# Mutations in a minibinder against a Bacteroidota single-stranded DNA-binding protein

Target, single-stranded DNA-binding protein from Bacteroidota: MEIIGRVTKDAQVRKLKDGRELVAFSIAINDHYKTKSGEKREETTYINCSYWVNVKAAELIRKGGIVSLFGRIGLNAYKSMDGDFHAHLTFHVNAFKVIAQQKKGTAKEYQPVSAGADNDDLPF

Starting binder: GLEAIFDYALDLLIVLEKESGSDRFRDLIENVVIPYFFAEDDGLSDRKIANLLGAGLQQIREAYVEERVNSPEAEAMMRELEAMIAQ

Here is the predicted structure of the unmutated complex.
């Protein structure tokens, strides 16, 4: 399964005591549509992503960047201690590509990268 | 601080994964600890973050019972984590 989204915060690394290194980040996927009354609406879906393959990915997965992720989607649903129900989408990343980076500024033009241009741990 | 709580939760899940042989505790690393790690960065109040961590601990405890883990070490760690969150 492939998903594409904008990185919401710089990726962070957690090194576990058993030597495993986890790269963690979140993406936003925006959907734009019109209601039957003609109102423009935007829905944003946030997905919490985990990548175990190479810690160097954290140097490439930065806030505002656009990424293509290959992996497995999941759902974590729970009841908080105050009794409210919560759910969030998760994504186990097997491979990724950085499609665009945000440099000195906000929005950046999307520039697609052809499939198979680079290995999964590096842009291009 | 919250960083120490996250690190301790990760250590607990490593112990549980090793002692149970179950992938469920690795899944809890990805599905529970990681999302709460990012909640700190979203500017949520410390009380809200503590509530999320308590829910995370509850999920770990439920998995511990369901997987029928018998680990005095993990039980001691769960009690310590609960005390850390309550502060």
């Amino acid at each position: 399964m492939e998903i594409i989204g904008r990185v919401t915060k710089d990726a962070q690394v957690r090194k576990l005591k058993d030597g495993r290194e986890l790269v963690a980040f979140s993406i936003a996927i925006n959907d734009h549509y019109k209601t039957k009354s003609g109102e423009k609406r935007e829905e944003t879906t946030y997905i919490n992503c985990s990548y175990w393959v190479n810690v160097k990915a954290a140097e490439l997965i930065r806030k505002g960047g656009i990424v293509s992720l290959f992996g497995r989607i999941g759902l974590n649903a729970y009841k908080s201690m105050d009794g409210d129900f919560h759910a969030h989408l998760t994504f186990h990343v097997n491979a990724f590509k950085v499609i665009a980076q945000q440099k000195k500024g906000t929005a950046k033009e999307y520039q697609p990268v052809s499939a198979g241009a680079d290995n999964d741990d590096l842009p291009f | 601080g919250l960083e120490a709580i996250f690190d301790y939760a990760l250590d607990l899940l490593i112990v549980l994964e090793k002692e149970s042989g179950s992938d469920r505790f690795r899944d809890l690393i990805e599905n529970v600890v990681i999302p709460y790690f990012f909640a700190e960065d979203d500017g949520l109040s410390d009380r809200k973050i503590a509530n999320l961590l308590g829910a995370g601990l509850q999920q770990i405890r439920e998995a511990y019972v369901e997987e029928r883990v018998n680990s005095p070490e993990a039980e001691a760690m769960m009690r310590e984590l609960e005390a850390m969150i309550a502060q």

All structures and effects on binding were computed, and none was measured.

## 1. Gly56Gln

The Gly56Gln mutation seemed to improve predicted binding, and this candidate became the baseline. Neither residue, in the binder's third helix, made steady contact with the target. Elsewhere, binder Ile29, Val33 and Ile34 gained packing against target Leu16, Leu22 and Asn48, respectively. Glutamine favors a helix more than glycine does, so the benefit may have come indirectly from a steadier fold.

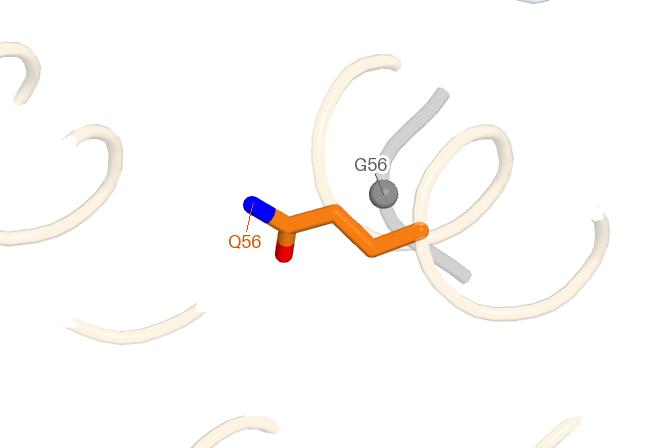
Gly56Gln, with no target residue near enough to draw; close-ups show the old side chain in gray, the new one in orange and target residues in blue. These views use one predicted model apiece and draw its polar contacts as dashes; the text follows the consensus of the predictions, so the two can differ.

## 2. Leu10Glu

Here Leu10Glu lowered predicted binding, and the baseline stood. Leucine in the first helix had packed against target Arg14, whereas glutamate formed a salt bridge with it. Arginine offers a nonpolar stem as well as a charged tip, and the new charge pair apparently did not repay the loss of leucine's packing.

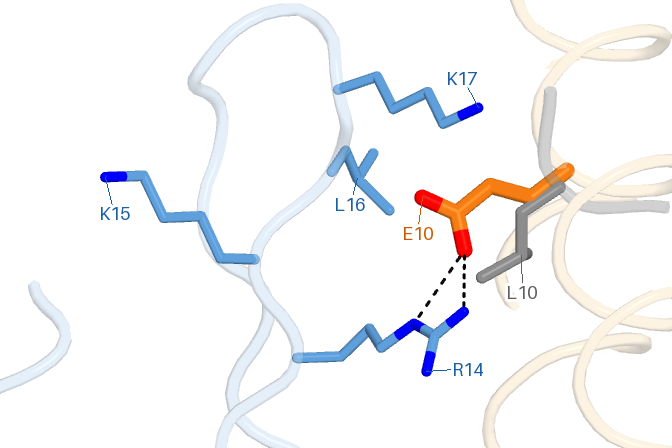
Leu10Glu beside target Arg14, Lys15, Leu16 and Lys17.

## 3. Asp11Tyr, Ile29Lys and Val33Thr

In silico, Asp11Tyr, Ile29Lys and Val33Thr together caused a large drop in affinity and were discarded. In the baseline, binder Asp11 had formed a salt bridge with target Lys17, Ile29 had packed against target Leu16 and Trp52, and Val33 against target Arg14 and Leu22. The candidate could not be placed reliably on the target, so its contacts were unknown. Removing a charge pair while making a hydrophobic patch polar was a plausible cause, but no single mutation could be blamed.

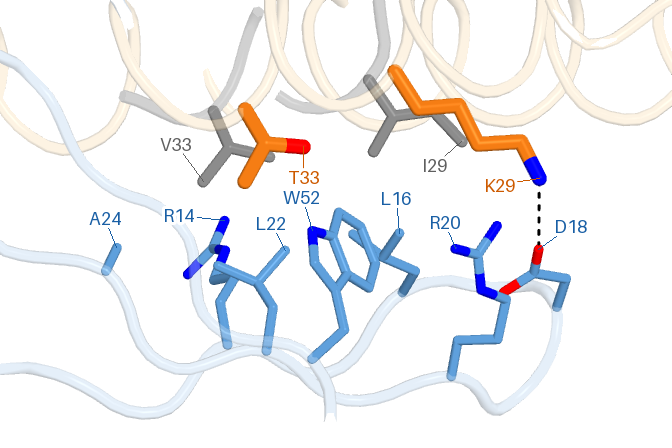
Ile29Lys and Val33Thr with target Arg14, Leu16, Leu22 and Trp52.

## 4. Arg26Leu

The Arg26Leu mutation seemed to do little to predicted binding and was not kept. Leucine preserved this second-helix position's packing against target Trp52 and removed a positive charge from beside target Arg72. Binder Asp41 also lost its salt bridge with target Lys9. Either these effects offset each other or neither mattered much.

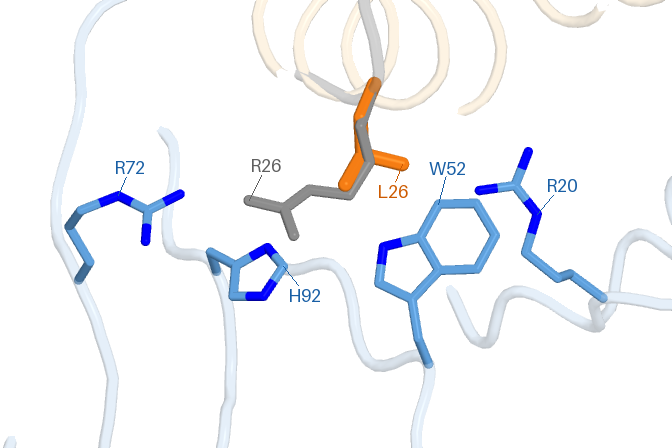
Arg26Leu among target Arg20, Trp52, Arg72 and His92.

## 5. Ile34Phe

Here Ile34Phe kept predicted binding about steady, leaving the baseline unchanged. Isoleucine in the second helix had rested on target Asn48 and Ser50, while the larger ring reached target Ala24, Phe25, Asn48 and Cys49. The bridge from binder Asp41 to target Lys9 was again lost. The site evidently had room for an aromatic group, but the wider coverage brought no net gain.

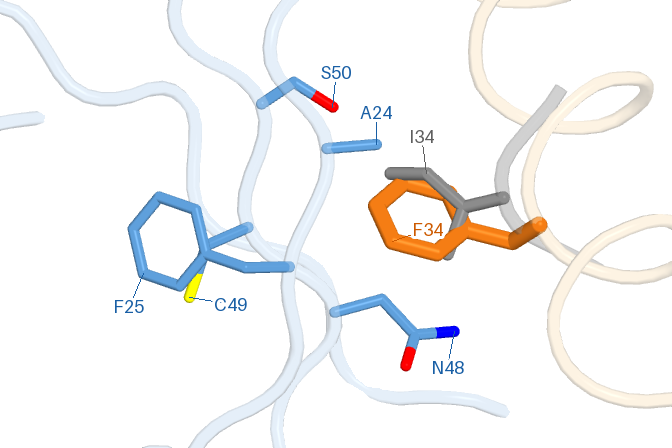
Ile34Phe with target Ala24, Phe25, Asn48, Cys49 and Ser50.

## 6. Phe38Ile

In silico, Phe38Ile left affinity essentially unaltered and was not adopted. The ring, in the second helix, had packed against target Lys9, Phe25, Ser26 and Asn48, whereas isoleucine only grazed Lys9 and Asn48. Binder Asp27 also lost its salt bridge with target Arg72. The contacts did not explain why these losses cost so little.

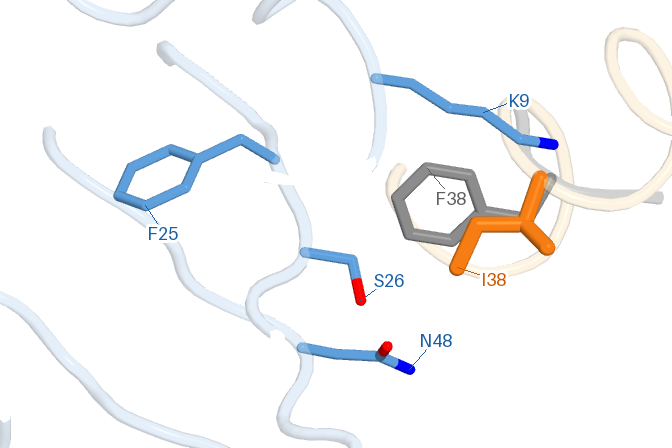
Phe38Ile near target Lys9, Phe25, Ser26 and Asn48.

## 7. Ile29Val

The Ile29Val mutation seemed to hurt predicted binding and was dropped. Valine, one carbon smaller, still packed against target Trp52 but no longer reached target Leu16. Binder Arg26 ceased to sit near the like charge of target Arg72, yet this did not rescue the candidate. The result suggested that position 29 needed sufficient nonpolar bulk to fill this hydrophobic patch.

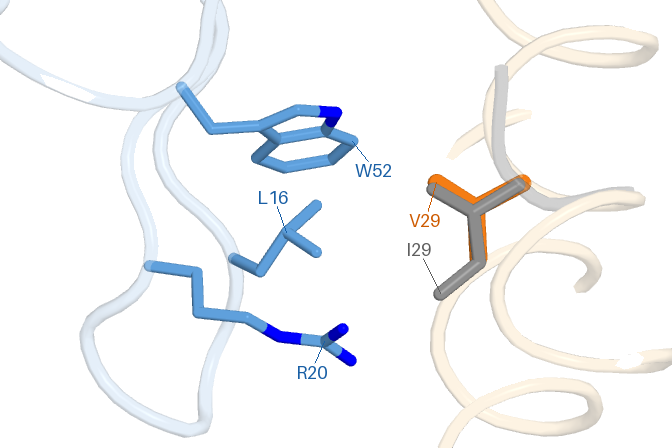
Ile29Val with target Leu16, Arg20 and Trp52.

## 8. Asp41Trp

Here Asp41Trp weakened predicted binding, so the baseline was retained. Aspartate, late in the second helix, had packed against target Lys9 and formed a salt bridge with it. Tryptophan found no stable contact, and binder Asp42 lost its bridge to that lysine too. New packing of binder Phe38 on target Ala24, and bridges from binder Lys48 to target Asp82 and Asp84, did not compensate. Since the Asp41 bridge had disappeared harmlessly in candidates 4 and 5, leaving Lys9 without either acid was a likelier cause.

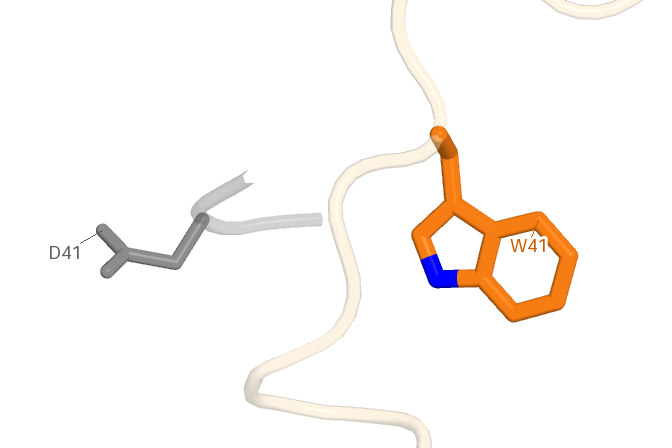
Asp41Trp, with the old binder laid onto the new pose and no target residue close enough to draw.

## 9. Ala55Phe

In silico, Ala55Phe reduced affinity and was set aside. Alanine in the third helix had packed against target Tyr78, and phenylalanine touched both Tyr78 and the adjacent Ala77. However, binder Gln59 lost its hydrogen bond to target Asn76, binder Phe38 left target Ser26, and binder Arg26 was no longer near target Arg72. The bulky ring may have shifted the binder out of a close fit that alanine allowed.

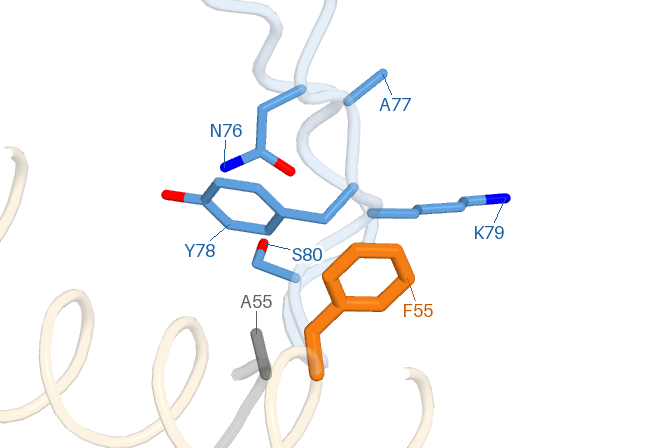
Ala55Phe beside target Asn76, Ala77 and Tyr78.

## 10. Asp7Tyr

The Asp7Tyr mutation appeared to impair predicted binding and was not carried forward. Aspartate in the first helix had formed a salt bridge with target Arg14, while the uncharged tyrosine made no lasting contact. At target Lys9, binder Phe37 gained packing but binder Asp42 lost its bridge. The loss of charge pairing probably outweighed the added packing.

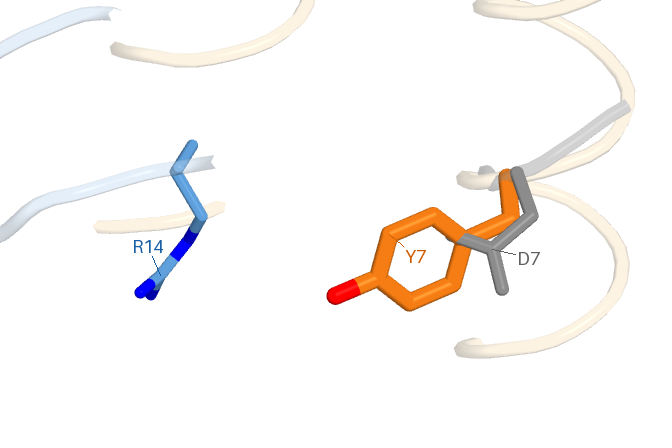
Asp7Tyr and target Arg14.

## 11. Ile34Asn

Here Ile34Asn held predicted binding roughly level, and the baseline stayed. Asparagine kept the packing against target Asn48, gave up that against target Ser50, and hydrogen-bonded to the backbone of target Cys49. That bond may have compensated for the reduced nonpolar surface. Together with Ile34Phe, this indicated a position tolerant of quite different side chains.

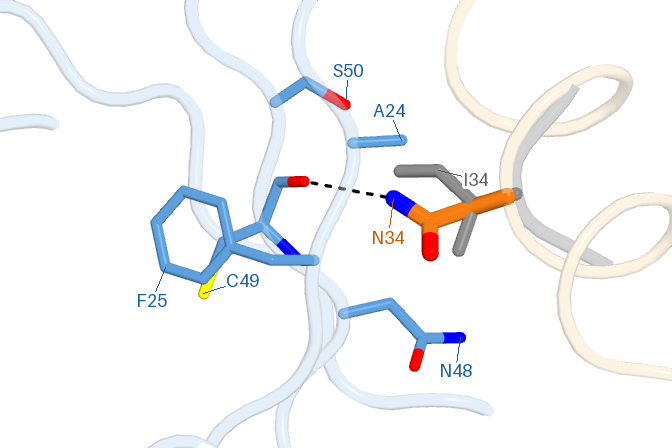
Ile34Asn with target Asn48, Cys49 and Ser50.

## 12. Leu10Val, Phe38Pro and Gln59Ser

In silico, Leu10Val, Phe38Pro and Gln59Ser jointly lowered affinity, and none was kept. Val10 left target Arg14 and only brushed target Leu16. Pro38 reduced the ring's packing to glancing contact with target Lys9, Ser26 and Asn48, and Ser59 lost glutamine's hydrogen bond to target Asn76 and its packing on target Tyr78. Binder Ala39 gained contact with target Tyr46, but binder Asp42 lost its bridge to Lys9. Every replacement was smaller, and proline could also have distorted the helix, although the effects could not be separated.

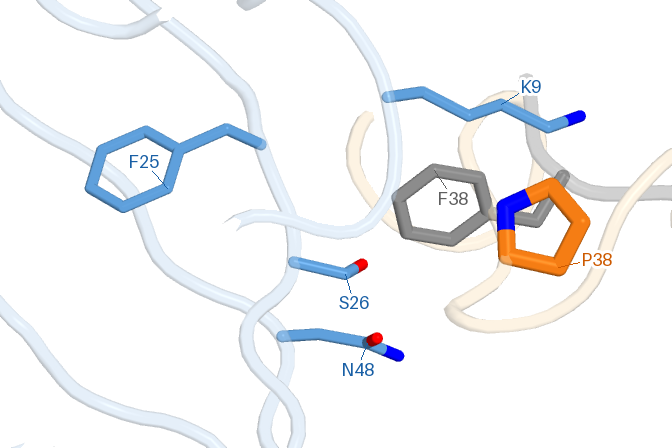
Phe38Pro near target Lys9, Phe25, Ser26 and Asn48.

## 13. Leu10Val, Glu17Gln and Arg26Asp

The combination of Leu10Val, Glu17Gln and Arg26Asp seemed to hurt predicted binding and was discarded. Val10 packed against target Leu16 instead of Arg14, while binder Ile14 lost contact with Leu16. Gln17 shed both glutamate's like-charge approach to target Asp18 and its bridge to target Arg20. Asp26 took over that bridge but gave up packing against target Trp52, and binder Asn51 gained a hydrogen bond to target Asp82. Lost packing may have outweighed the improved charge pattern, though no mutation was isolated.

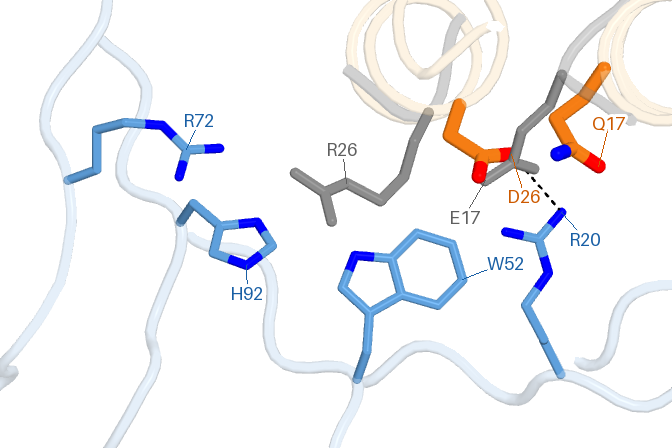
Arg26Asp and Glu17Gln with target Arg20, Trp52, Arg72 and His92.

## 14. Asp27Trp

Here Asp27Trp lowered predicted binding, and the baseline remained. This second-helix position exchanged a salt bridge with target Arg72 for packing against target Asn76. Binder Asn51 gained a hydrogen bond to target Asp82, but binder Ile29 lost contact with target Leu16. The Arg72 bridge had vanished without clear cost in candidate 6, so disturbed packing around the large ring may also have contributed.

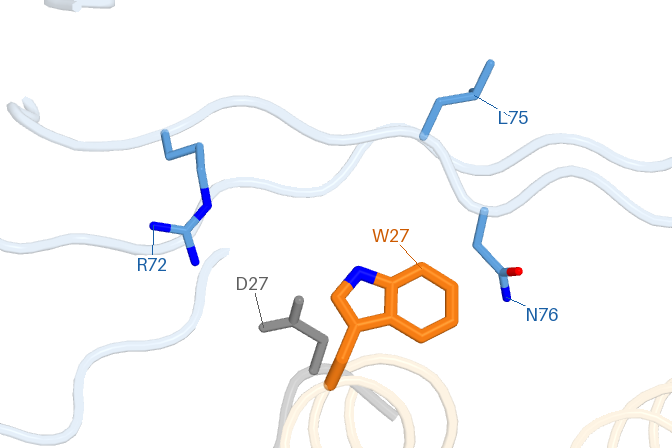
Asp27Trp beside target Arg72, Leu75 and Asn76.

## 15. Pro35Gln

In silico, Pro35Gln raised affinity, and this candidate became the new baseline. Proline had only grazed target Asn76, and glutamine lightly touched target Asn76 and Tyr78, while binder Leu52 lost its packing on Tyr78. These contacts did not account for the gain. Proline lacks the backbone amide hydrogen used in helical hydrogen bonding, so replacing it may have made the second helix more regular.

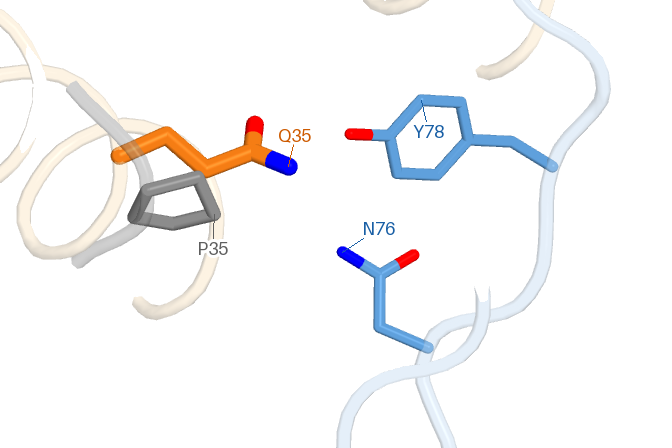
Pro35Gln with target Asn76 and Tyr78.

## 16. Asp11Glu, Phe37Leu and Asn51Asp

Together, Asp11Glu, Phe37Leu and Asn51Asp seemed to help predicted binding, and all entered the baseline. Glu11 preserved the packing and salt bridge with target Lys17. Leu37 kept contact with target Gln12 and Arg14 but not with Val13 and Ala24. Asp51 packed against target Met81, where asparagine had only skimmed Met81 and Asp82. In addition, binder Glu3 gained a bridge to Arg14, binder Phe6 packed against that arginine, and binder Phe38 gained packing on target Phe25. Closer seating around Arg14 was a possible explanation, but no single mutation could be credited.

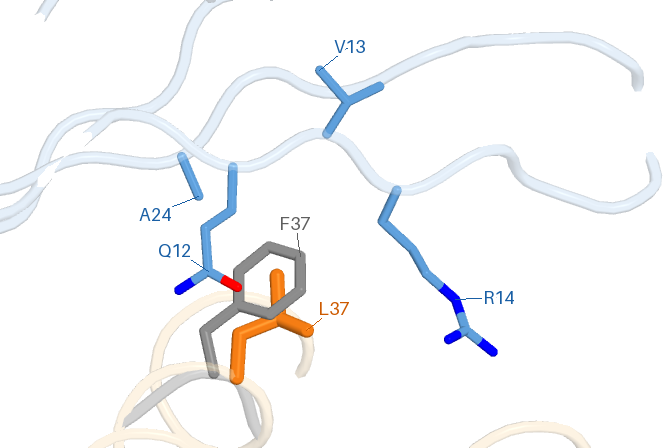
Phe37Leu with target Gln12, Val13, Arg14 and Ala24.

## 17. Asp23Glu

Here Asp23Glu left predicted binding about where it was and was not retained. Aspartate in the second helix had no consistent target contact, and the longer glutamate just reached target Arg72. The charges were complementary, but so marginal a contact probably added little.

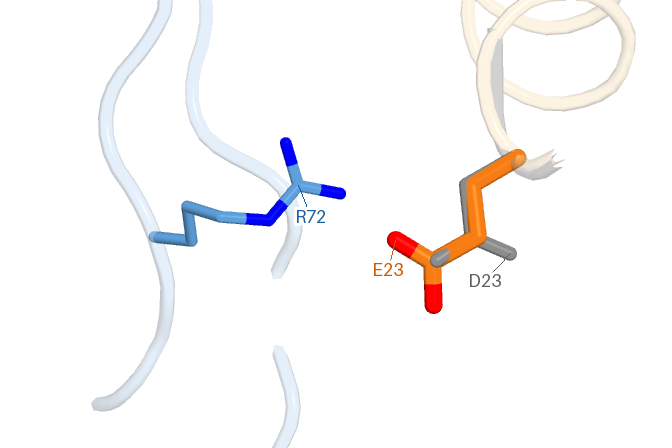
Asp23Glu and target Arg72.

## 18. Asp7Glu, Ile14Val and Leu52Phe

In silico, Asp7Glu, Ile14Val and Leu52Phe together reduced affinity and were dropped. Glu7 maintained the bridge to target Arg14, and Phe52 packed against target Tyr78, which leucine had only lightly touched. Val14 kept contact with target Asp18 but lost target Leu16. That loss echoed Ile29Val and was a plausible cause, although the mutations were not tested separately.

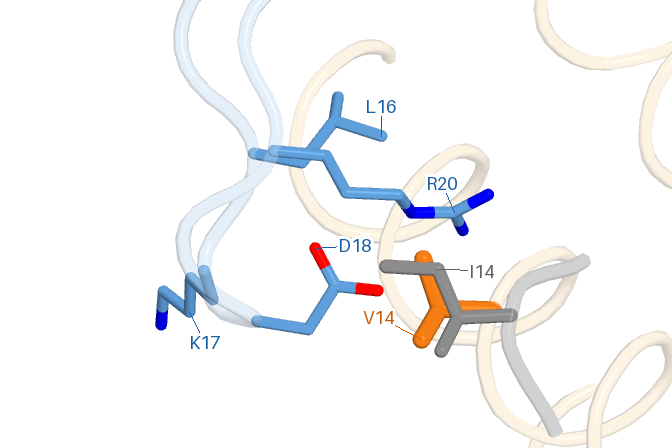
Ile14Val with target Leu16, Lys17, Asp18 and Arg20.

## Final design and target preferences

Candidate 16 was the best overall, carrying Asp11Glu, Pro35Gln, Phe37Leu, Asn51Asp and Gly56Gln. Its predicted binding was far better than that of the starting binder, and its interface was modelled with confidence.

Final binder: GLEAIFDYALELLIVLEKESGSDRFRDLIENVVIQYLFAEDDGLSDRKIADLLGAQLQQIREAYVEERVNSPEAEAMMRELEAMIAQ

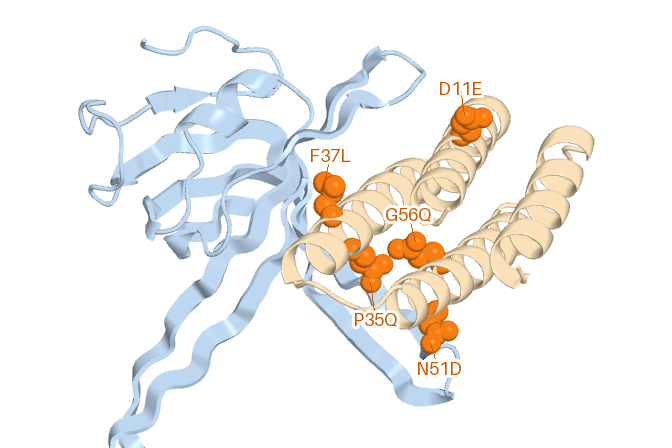
The final complex, with the target in pale blue, the binder in pale orange and side chains that differ from the start as orange spheres.

The predictions favored nonpolar side chains against the target's strands: binder Ile14 on target Leu16, Ile29 on target Trp52, Val33 on target Arg14 and Leu22, and Phe6 and Leu37 on Arg14. They also favored keeping binder Leu10, although it had no steady contact in the final model. Acidic residues surrounded this packing, with binder Glu3 and Asp7 pairing with target Arg14, Glu11 with Lys17, Glu17 with Arg20, Asp27 with Arg72, and Asp41 and Asp42 with Lys9.

A small residue at binder position 55 suited target Tyr78, and binder Gln35 and Gln59 hydrogen-bonded to target Asn76 in the final model. Binder Glu30 bonded to target Trp52 and His92 but was never varied. Glutamine was preferred to proline at binder position 35 and to glycine at 56, probably for helix stability, while positions 23, 26, 34 and 38 tolerated some substitutions.

The predictions argued against replacing the binder's acids at 7, 27 and 41 with large aromatics, enlarging Ala55 to phenylalanine, shortening Ile29 or putting glutamate in place of Leu10. The steepest predicted loss came when polar residues at binder positions 29 and 33 were combined with removal of the acid at 11.